# Design review: a minibinder for a Bosea pyrophosphohydrolase

The target is guanosine-3',5'-bis(diphosphate) 3'-pyrophosphohydrolase from an unclassified Bosea, possibly a single domain of it.

Target sequence: MSTLVRAIEIAAKAHEGQKDKAGEPYIAHPMRIMARFLAAGQEQYAIIAALHDVVEDSDWTLDDLRREGFSDAVVSAVDALTRRDGEEYLPFVRRAASHPQARFVKQADLLDNLAAARLANVGDRDRLSRKYAAGLRALHETPLPL

Starting binder sequence: MTKREVFEKIADLMDEVGSENLEIFKLLLPLIVIVYKFVKGNNKKILKELKELKKKVKKIKKKNDDKKVEKFIELLEEAIDFVEKNS

Co-folded model of the target and the binder:
């Protein structure tokens, strides 16, 4: 029950001072995705969304998340959403899409990145739009996990 | 107003907040937590917490008369009504 509140606390600390490509506070991105999953009644996806960049963008580790009491399903999904050293973008998206929970969070992540309002002030708008559109295609082409 | 609509409006406001409104954005996190606690059945002091948060946002409006601050106050009023209706 309290693991959502803890996920918010961790994400807020982990992303402190970070900015997205439009200059907005980076924490806004995972919190928007989390809020939309909460609106859909999907608390586990909301927790995963809040944490999905924590390992990639901070000193937090998967083991740290386990010690905080997050379930194996949550930690496994965050692992699938963490890009590995040397991993190319589309293979990463396909790997995330192969995970039964991470897939849906990755889709929401890509949709958040593509939103016209967030891209309106980004200097690389065309390049980023093509990148995220290609990511969505790769995700949708990946067979649904069993 | 439903719980879905409250969370969707919070997400929409977060989308509208720019980097120059970090003070406003940070106050949306307590709002999420308060509404989440209420939805999960913890009704103790929820109205008090919402009213205290509204006071903080009104102080910001006094310093910075931004339409996003007004939208936040409207959202807080809607959240208070939601809690009162469902208490």
């Amino acid at each position: 029950m309290s693991t959502l509140v803890r996920a918010i606390e961790i994400a807020a600390k982990a992303h402190e001072g970070q900015k997205d490509k439009a200059g907005e506070p980076y924490i806004a991105h995972p919190m928007r995705i989390m809020a939309r999953f909460l609106a859909a009644g999907q608390e586990q996806y909301a927790i995963i969304a809040a944490l999905h960049d924590v390992v990639e963008d901070s000193d937090w580790t998967l083991d740290d998340l386990r010690r905080e009491g997050f379930s194996d399903a949550v930690v496994s999904a965050v692992d699938a959403l963490t890009r590995r050293d040397g991993e190319e973008y589309l293979p990463f998206v396909r790997r995330a899409a192969s995970h039964p929970q991470a897939r849906f969070v990755k889709q929401a992540d890509l949709l958040d990145n593509l939103a016209a309002a967030r891209l309106a002030n980004v200097g690389d708008r065309d390049r980023l739009s093509r990148k995220y559109a290609a990511g969505l295609r790769a995700l949708h082409e990946t067979p649904l996990p069993l | 107003m439903t719980k879905r609509e409250v969370f969707e409006k919070i997400a929409d406001l977060m989308d509208e907040v720019g980097s120059e409104n970090l003070e406003i954005f940070k106050l949306l996190l307590p709002l999420i937590v308060i509404v989440y606690k209420f939805v999960k059945g913890n009704n103790k002091k929820i109205l008090k917490e919402l009213k205290e948060l509204k006071k903080k946002v009104k102080k910001i409006k006094k310093k910075n008369d931004d339409k996003k601050v007004e939208k936040f106050i409207e959202l807080l009023e809607e959240a208070i009504d939601f809690v009162e209706k469902n208490s």

All structures and binding outcomes described here are computed predictions, and none comes from a laboratory measurement.

## Round 1: R4N/F82Y

With R4N/F82Y, predicted binding is improved over the starting design. Arg4, in the binder's first helix, rests against target Ala39, whereas the shorter, neutral Asn4 only grazes target Leu38, Ala39 and Gly41. Position 82, in the fourth helix, stays clear of the target as either Phe or Tyr. These contacts do not explain the gain, and neither swap can be credited alone. Both are carried forward.

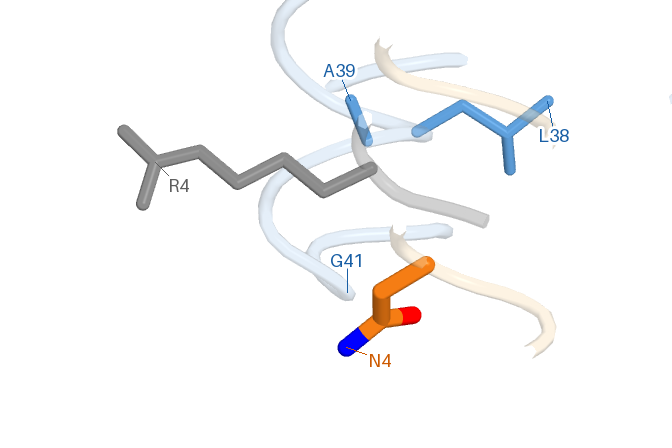
R4N is shown near target Leu38, Ala39 and Gly41, with the old side chain in gray, the new one in orange and target residues in blue. Throughout, dashed lines are the polar contacts of just the one model drawn; a bond that most other predictions lack is treated as absent in the text.

## Round 2: F7L/F25L

F7L/F25L ranks far lower than the best design so far and is dropped. Binder Phe7, in the first helix, lies against target Leu38 and Ala39, and binder Phe25, in the second, against target Ala28. With both rings replaced, the binder cannot be placed reliably. Leucine is also hydrophobic but may cover too little of this helical surface, although the round cannot divide the loss between the swaps.

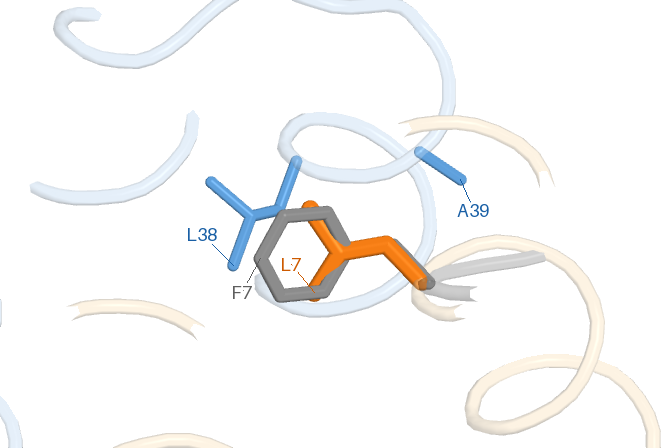
F7L is shown with target Leu38 and Ala39, the variant laid onto the earlier design's pose.

## Round 3: Y36M

Y36M is predicted to be severely damaging and is not kept. Tyr36, in the binder's second helix, nestles against target Leu4, Val5 and Glu43 and hydrogen-bonds to that glutamate. Met36 keeps only the Leu4 contact, and the salt bridge from binder Lys40 to target Glu43 also disappears. Tyrosine probably suits this mixed patch because it offers a ring to the nonpolar side chains and a hydroxyl to the acid.

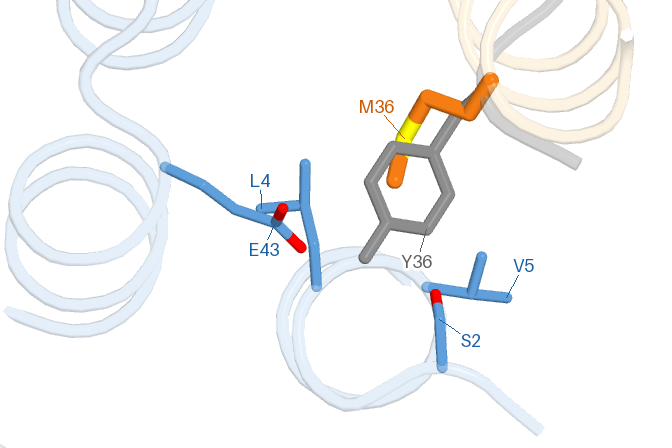
Y36M is shown with target Leu4, Val5 and Glu43.

## Round 4: A11E/Y36M

A11E/Y36M is a much poorer predicted binder and is discarded. Ala11, in the binder's first helix, sits against target Ala35 and Arg36, while binder Tyr36 holds the patch around target Glu43. The variant has no dependable modelled position. A charged glutamate may fit badly where a methyl group sat, but Y36M is already costly alone, so the effect of A11E is unresolved.

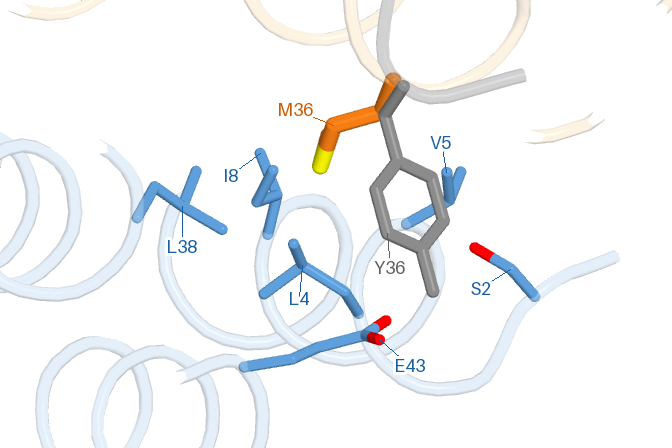
Y36M is shown with target Leu4, Val5, Ile8, Leu38 and Glu43.

## Round 5: D12Q

The predicted effect of D12Q is negative. Asp12, in the binder's first helix, forms a salt bridge with target Arg36, and the neutral Gln12 makes no lasting contact. Elsewhere, binder Asp15 gains a salt bridge with target Arg32, and binder Asn4 a hydrogen bond to the backbone of target Ala39. These apparently fail to compensate, suggesting that negative charge facing Arg36 matters. Asp12 stays.

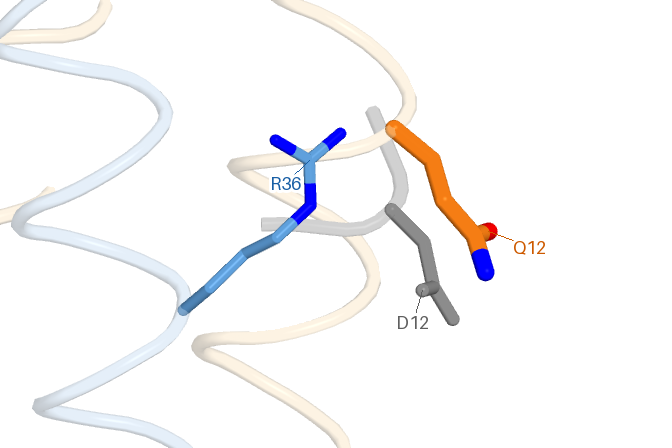
D12Q is shown with target Arg36.

## Round 6: V33P

V33P sharply reduces predicted binding and is set aside. Val33, in the binder's second helix, makes a hydrophobic contact with target Val5, and with proline there the complex becomes uncertain. Proline lacks the backbone NH needed for helical hydrogen bonding, so it may distort the stretch that also presents binder Tyr36.

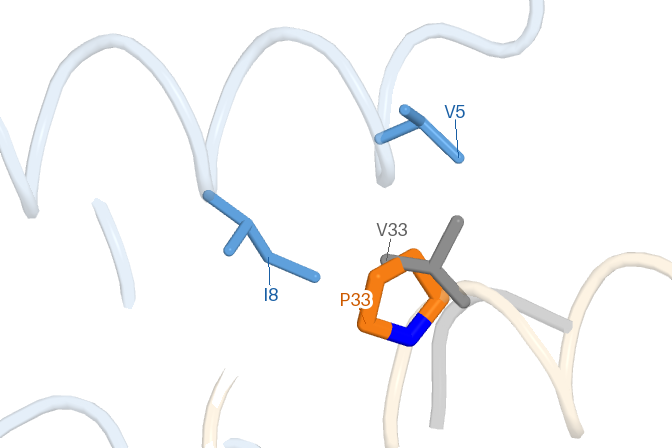
V33P is shown with target Val5 and Ile8.

## Round 7: A11T/E20L

The pair A11T/E20L ranks far lower and is not adopted. Binder Ala11 fits against target Ala35 and Arg36, while Glu20, in the loop after the binder's first helix, only brushes target Glu24. No trustworthy arrangement emerges for the variant. Threonine's branched side chain could crowd the site at position 11, but a cost from the new leucine cannot be excluded.

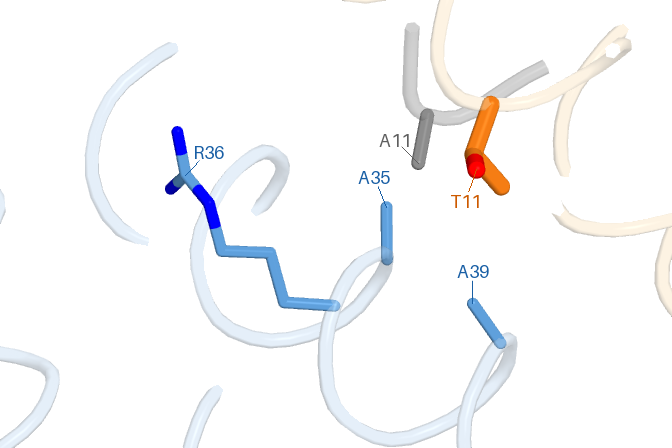
A11T is shown with target Ala35, Arg36 and Ala39.

## Round 8: F7M

F7M is predicted to be highly damaging, so Phe7 is retained. The binder's ring normally covers target Leu38 and Ala39, and with methionine the binder's placement is in doubt. This single swap suggests that hydrophobicity is not enough here, and that a flexible chain is a poor substitute for a flat, rigid ring.

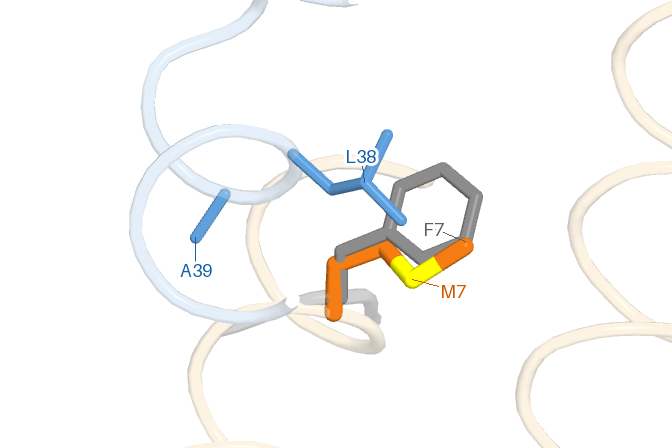
F7M is shown with target Leu38 and Ala39.

## Round 9: D15N/S19G

With D15N/S19G, predicted binding is reduced, and neither swap is kept. Asp15, in the binder's first helix, forms a salt bridge with target Arg36, whereas Asn15 simply leans on target Arg32. Binder Ser19 hydrogen-bonds to Glu24 in a target loop, but Gly19 only skims that residue and target Pro25.

Binder Glu8 picks up a salt bridge to target Arg36 and binder Asn4 a backbone hydrogen bond with target Ala39, while binder Ala11 loses touch with target Ala35. Either the lost charge or the lost hydroxyl could account for the decline.

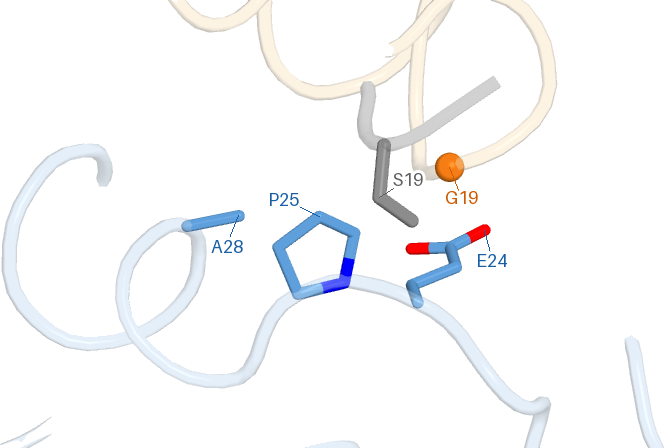
S19G is shown with target Glu24, Pro25 and Ala28.

## Round 10: M14I/L29V

M14I/L29V has a strongly negative predicted effect and is dropped. Binder Met14 and Leu29 reach target Met31 from the first and second helices, respectively. The variant yields no reliable complex. Both replacements are shorter and branch next to the backbone, so they may fall short of Met31 or favor the helices less. Their separate effects are unknown.

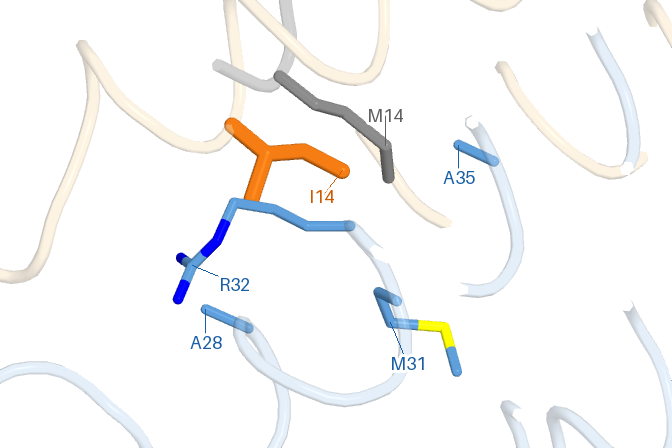
M14I is shown with target Ala28, Met31, Arg32 and Ala35.

## Round 11: F7L

On its own, F7L ranks far lower and is not kept. Binder Leu7 still touches target Leu38 and Ala39, as Phe7 does, but binder Tyr36 trades its contact with target Val5 for one with Leu38. Together with F7M, this suggests that the ring fills space and supports its neighbors in a way these aliphatic side chains cannot.

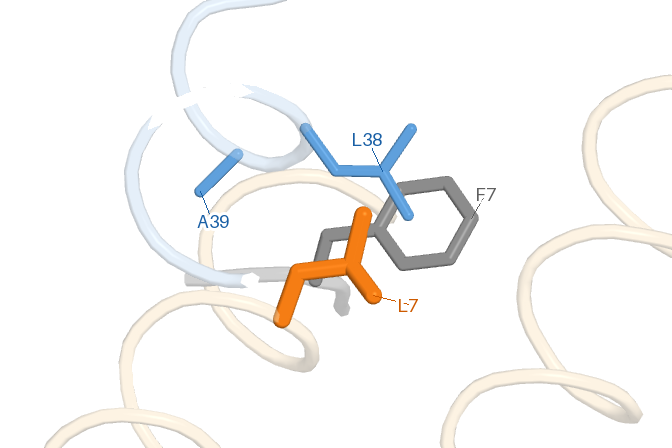
F7L is shown with target Leu38 and Ala39.

## Round 12: L22I

L22I greatly improves predicted binding and becomes the best design so far. Position 22, early in the binder's second helix, rests on the target's loop residue Pro25 both before and after the swap. Isoleucine has the same size as leucine but branches closer to the backbone, which may fit the proline ring more snugly. The unchanged contact does not itself explain so large a gain.

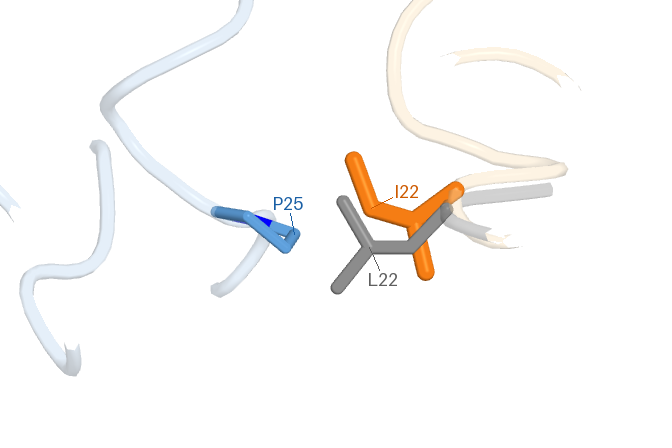
L22I is shown with target Pro25.

## Round 13: G18Y/Y36F

G18Y/Y36F is a far poorer predicted binder than the best design so far and is discarded. Gly18, at the end of the binder's first helix, hardly reaches target Arg32, while Tyr18 spreads over target Ala28, Arg32 and Leu119. Binder Phe36 still meets target Leu4, Val5 and Glu43 but cannot make the hydrogen bond. Binder Ile32 also gains contact with target Met34.

Added contact evidently does not guarantee a better prediction. The missing hydroxyl would fit the Y36M result, but replacing a glycine at a helix end could also strain the backbone.

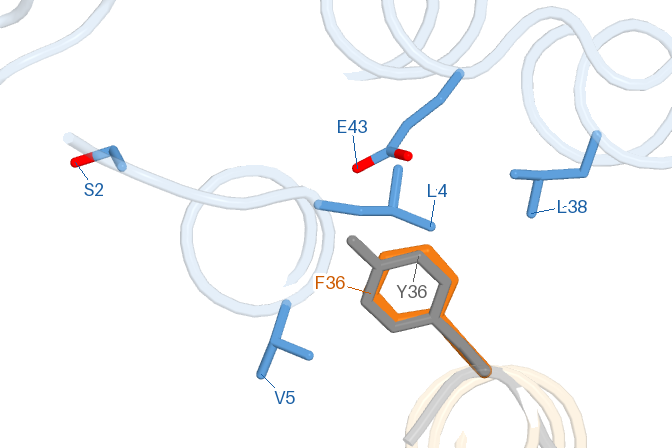
Y36F is shown with target Leu4, Val5, Leu38 and Glu43.

## Round 14: F7L

F7L, now made alongside Ile22, is predicted to be severely damaging. As in round 11, binder Leu7 keeps its contacts with target Leu38 and Ala39, while binder Tyr36 shifts from target Val5 to Leu38. The gain at position 22 does not appear to make the ring dispensable, and Phe7 stays.

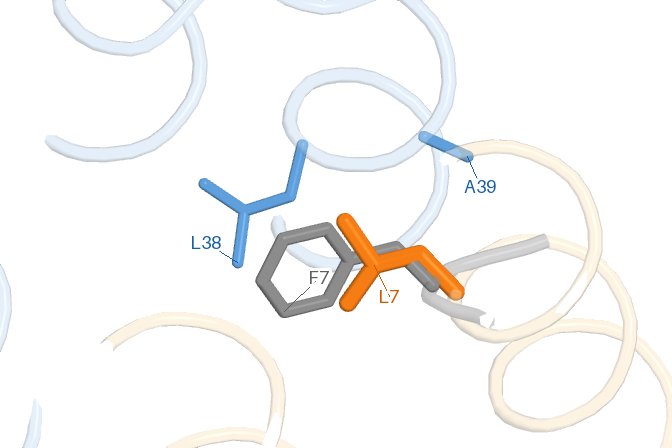
F7L is shown with target Leu38 and Ala39.

## Round 15: A11F

With A11F, predicted binding falls steeply, and the swap is dropped. Binder Ala11 tucks against target Ala35 and Arg36, and with phenylalanine there the binder has no well-defined position. The likely cause is lack of room against the target helix. That reading also fits the Glu11 and Thr11 variants, although only this round isolates the position.

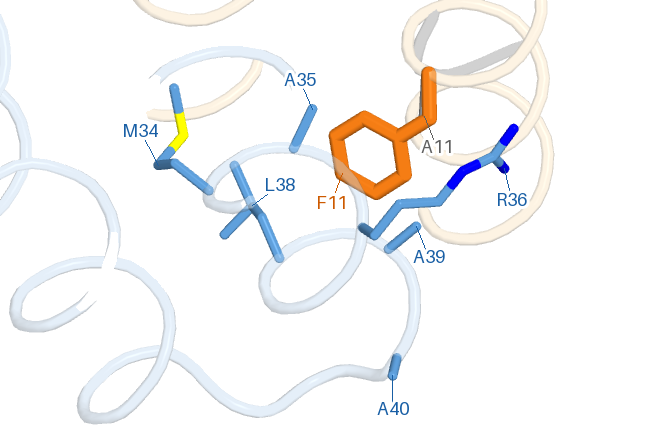
A11F is shown with target Ala35, Arg36 and Ala39, the variant laid onto the earlier design's pose.

## Round 16: E8R/F25G

E8R/F25G ranks much lower and is not carried forward. Glu8, in the binder's first helix, lightly touches target Arg36 and Ala39, and Arg8 grazes only Ala39. In the best design so far, binder Phe25 covers target Ala28, Met31 and Arg32, all of which Gly25 gives up. The binder shifts, separating its Ile22 from target Pro25 and its Val33 from target Val5. Losing the ring is a plausible cause, though positive charge near target Arg36 may contribute.

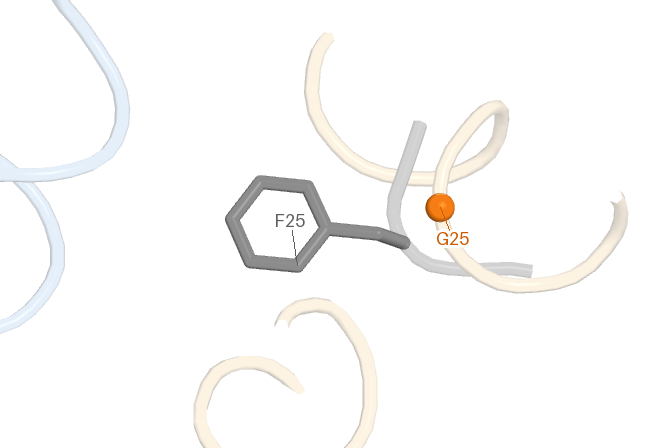
F25G is shown with the old binder laid onto the new pose and no target residue close enough to draw.

## Round 17: I80K

I80K is predicted to be tolerated, ranking about level with the best design so far. Position 80 lies in the binder's fourth helix, where neither isoleucine nor lysine engages the target, which probably explains the lack of effect. The design keeps Ile80.

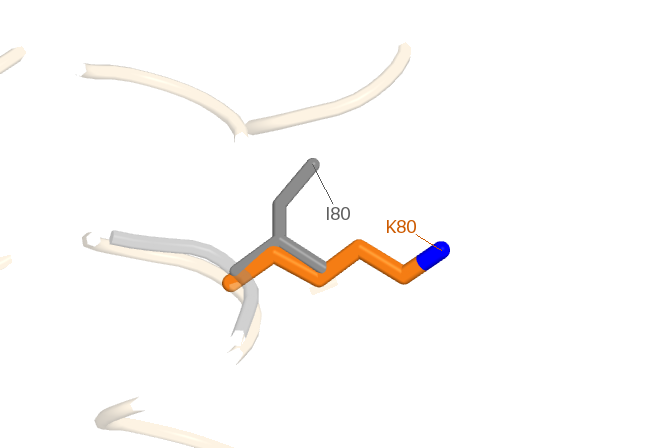
I80K is shown with no target residue close enough to draw.

## Round 18: L29F/K40R

The predicted effect of L29F/K40R is negative, and both swaps are dropped. Binder Phe29 keeps leucine's contact with target Met31 and adds target Ile27. Further along the second helix, Arg40 preserves lysine's salt bridge with target Glu43. Binder Asp15 gains a salt bridge with target Arg32 and binder Ile32 meets target Met34, but binder Phe25 loses Arg32. The new ring may nudge Phe25 aside, though the contacts give no clear cause.

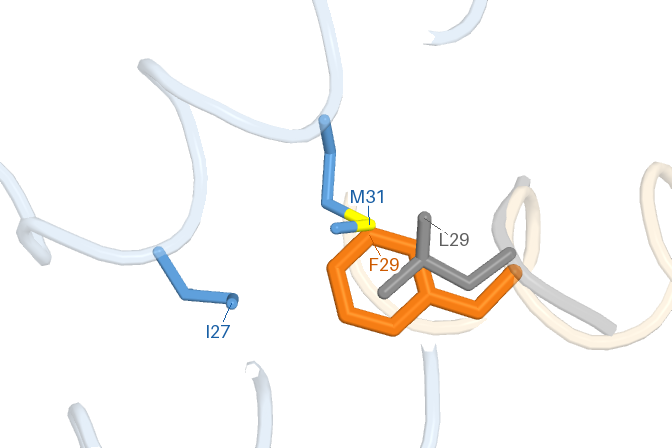
L29F is shown with target Ile27 and Met31.

## Round 19: P30R

P30R is predicted to be advantageous and is kept. Neither proline nor arginine at this position in the binder's second helix engages the target. Other contacts appear, however: binder Met14 and Ile32 reach target Ala35, and binder Leu29 reaches target Ile8. Removing a mid-helix proline probably lets the helix settle more closely against the target.

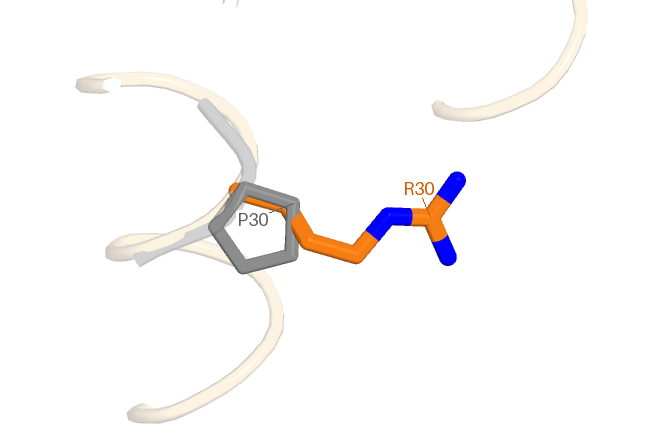
P30R is shown with no target residue close enough to draw.

## The resulting design

The best design overall carries R4N/L22I/P30R/F82Y. It ranks far higher than the starting design, and its interface is predicted with confidence.

Final binder sequence: MTKNEVFEKIADLMDEVGSENIEIFKLLLRLIVIVYKFVKGNNKKILKELKELKKKVKKIKKKNDDKKVEKFIELLEEAIDYVEKNS

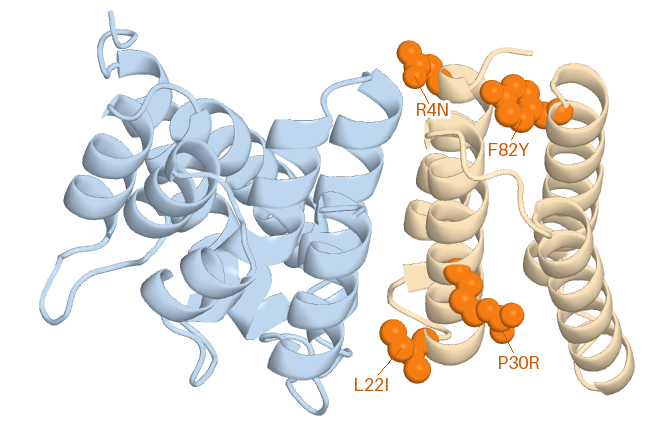
The final complex shows the target in pale blue, the binder in pale orange and the side chains that differ from the start as orange spheres.

## What the predictions favor against this target

The predictions favor two binder helices laying closely fitted hydrophobic side chains across the target. Binder Phe7 covers target Leu38 and Ala39, and both leucine and methionine are much poorer there. Position 11 appears to need something as small as alanine against target Ala35 and Arg36. Isoleucine is strongly preferred to leucine at position 22, opposite target Pro25. Binder Met14, Phe25 and Leu29 surround target Met31 and seem worth keeping, although each is changed only in paired swaps.

Polar partners complete the modelled interface. Binder Asp12 and Asp15 supply negative charge to target Arg36, with the clearer evidence for Asp12. Binder Tyr36 sets its ring against target Leu4 and Val5 and its hydroxyl toward target Glu43, which also pairs with binder Lys40.

The predictions argue against removing the interface rings, enlarging position 11, neutralizing Asp12 or placing proline in the middle of the second helix. They favor a regular helix there, with Val33 facing target Val5 and arginine in place of Pro30.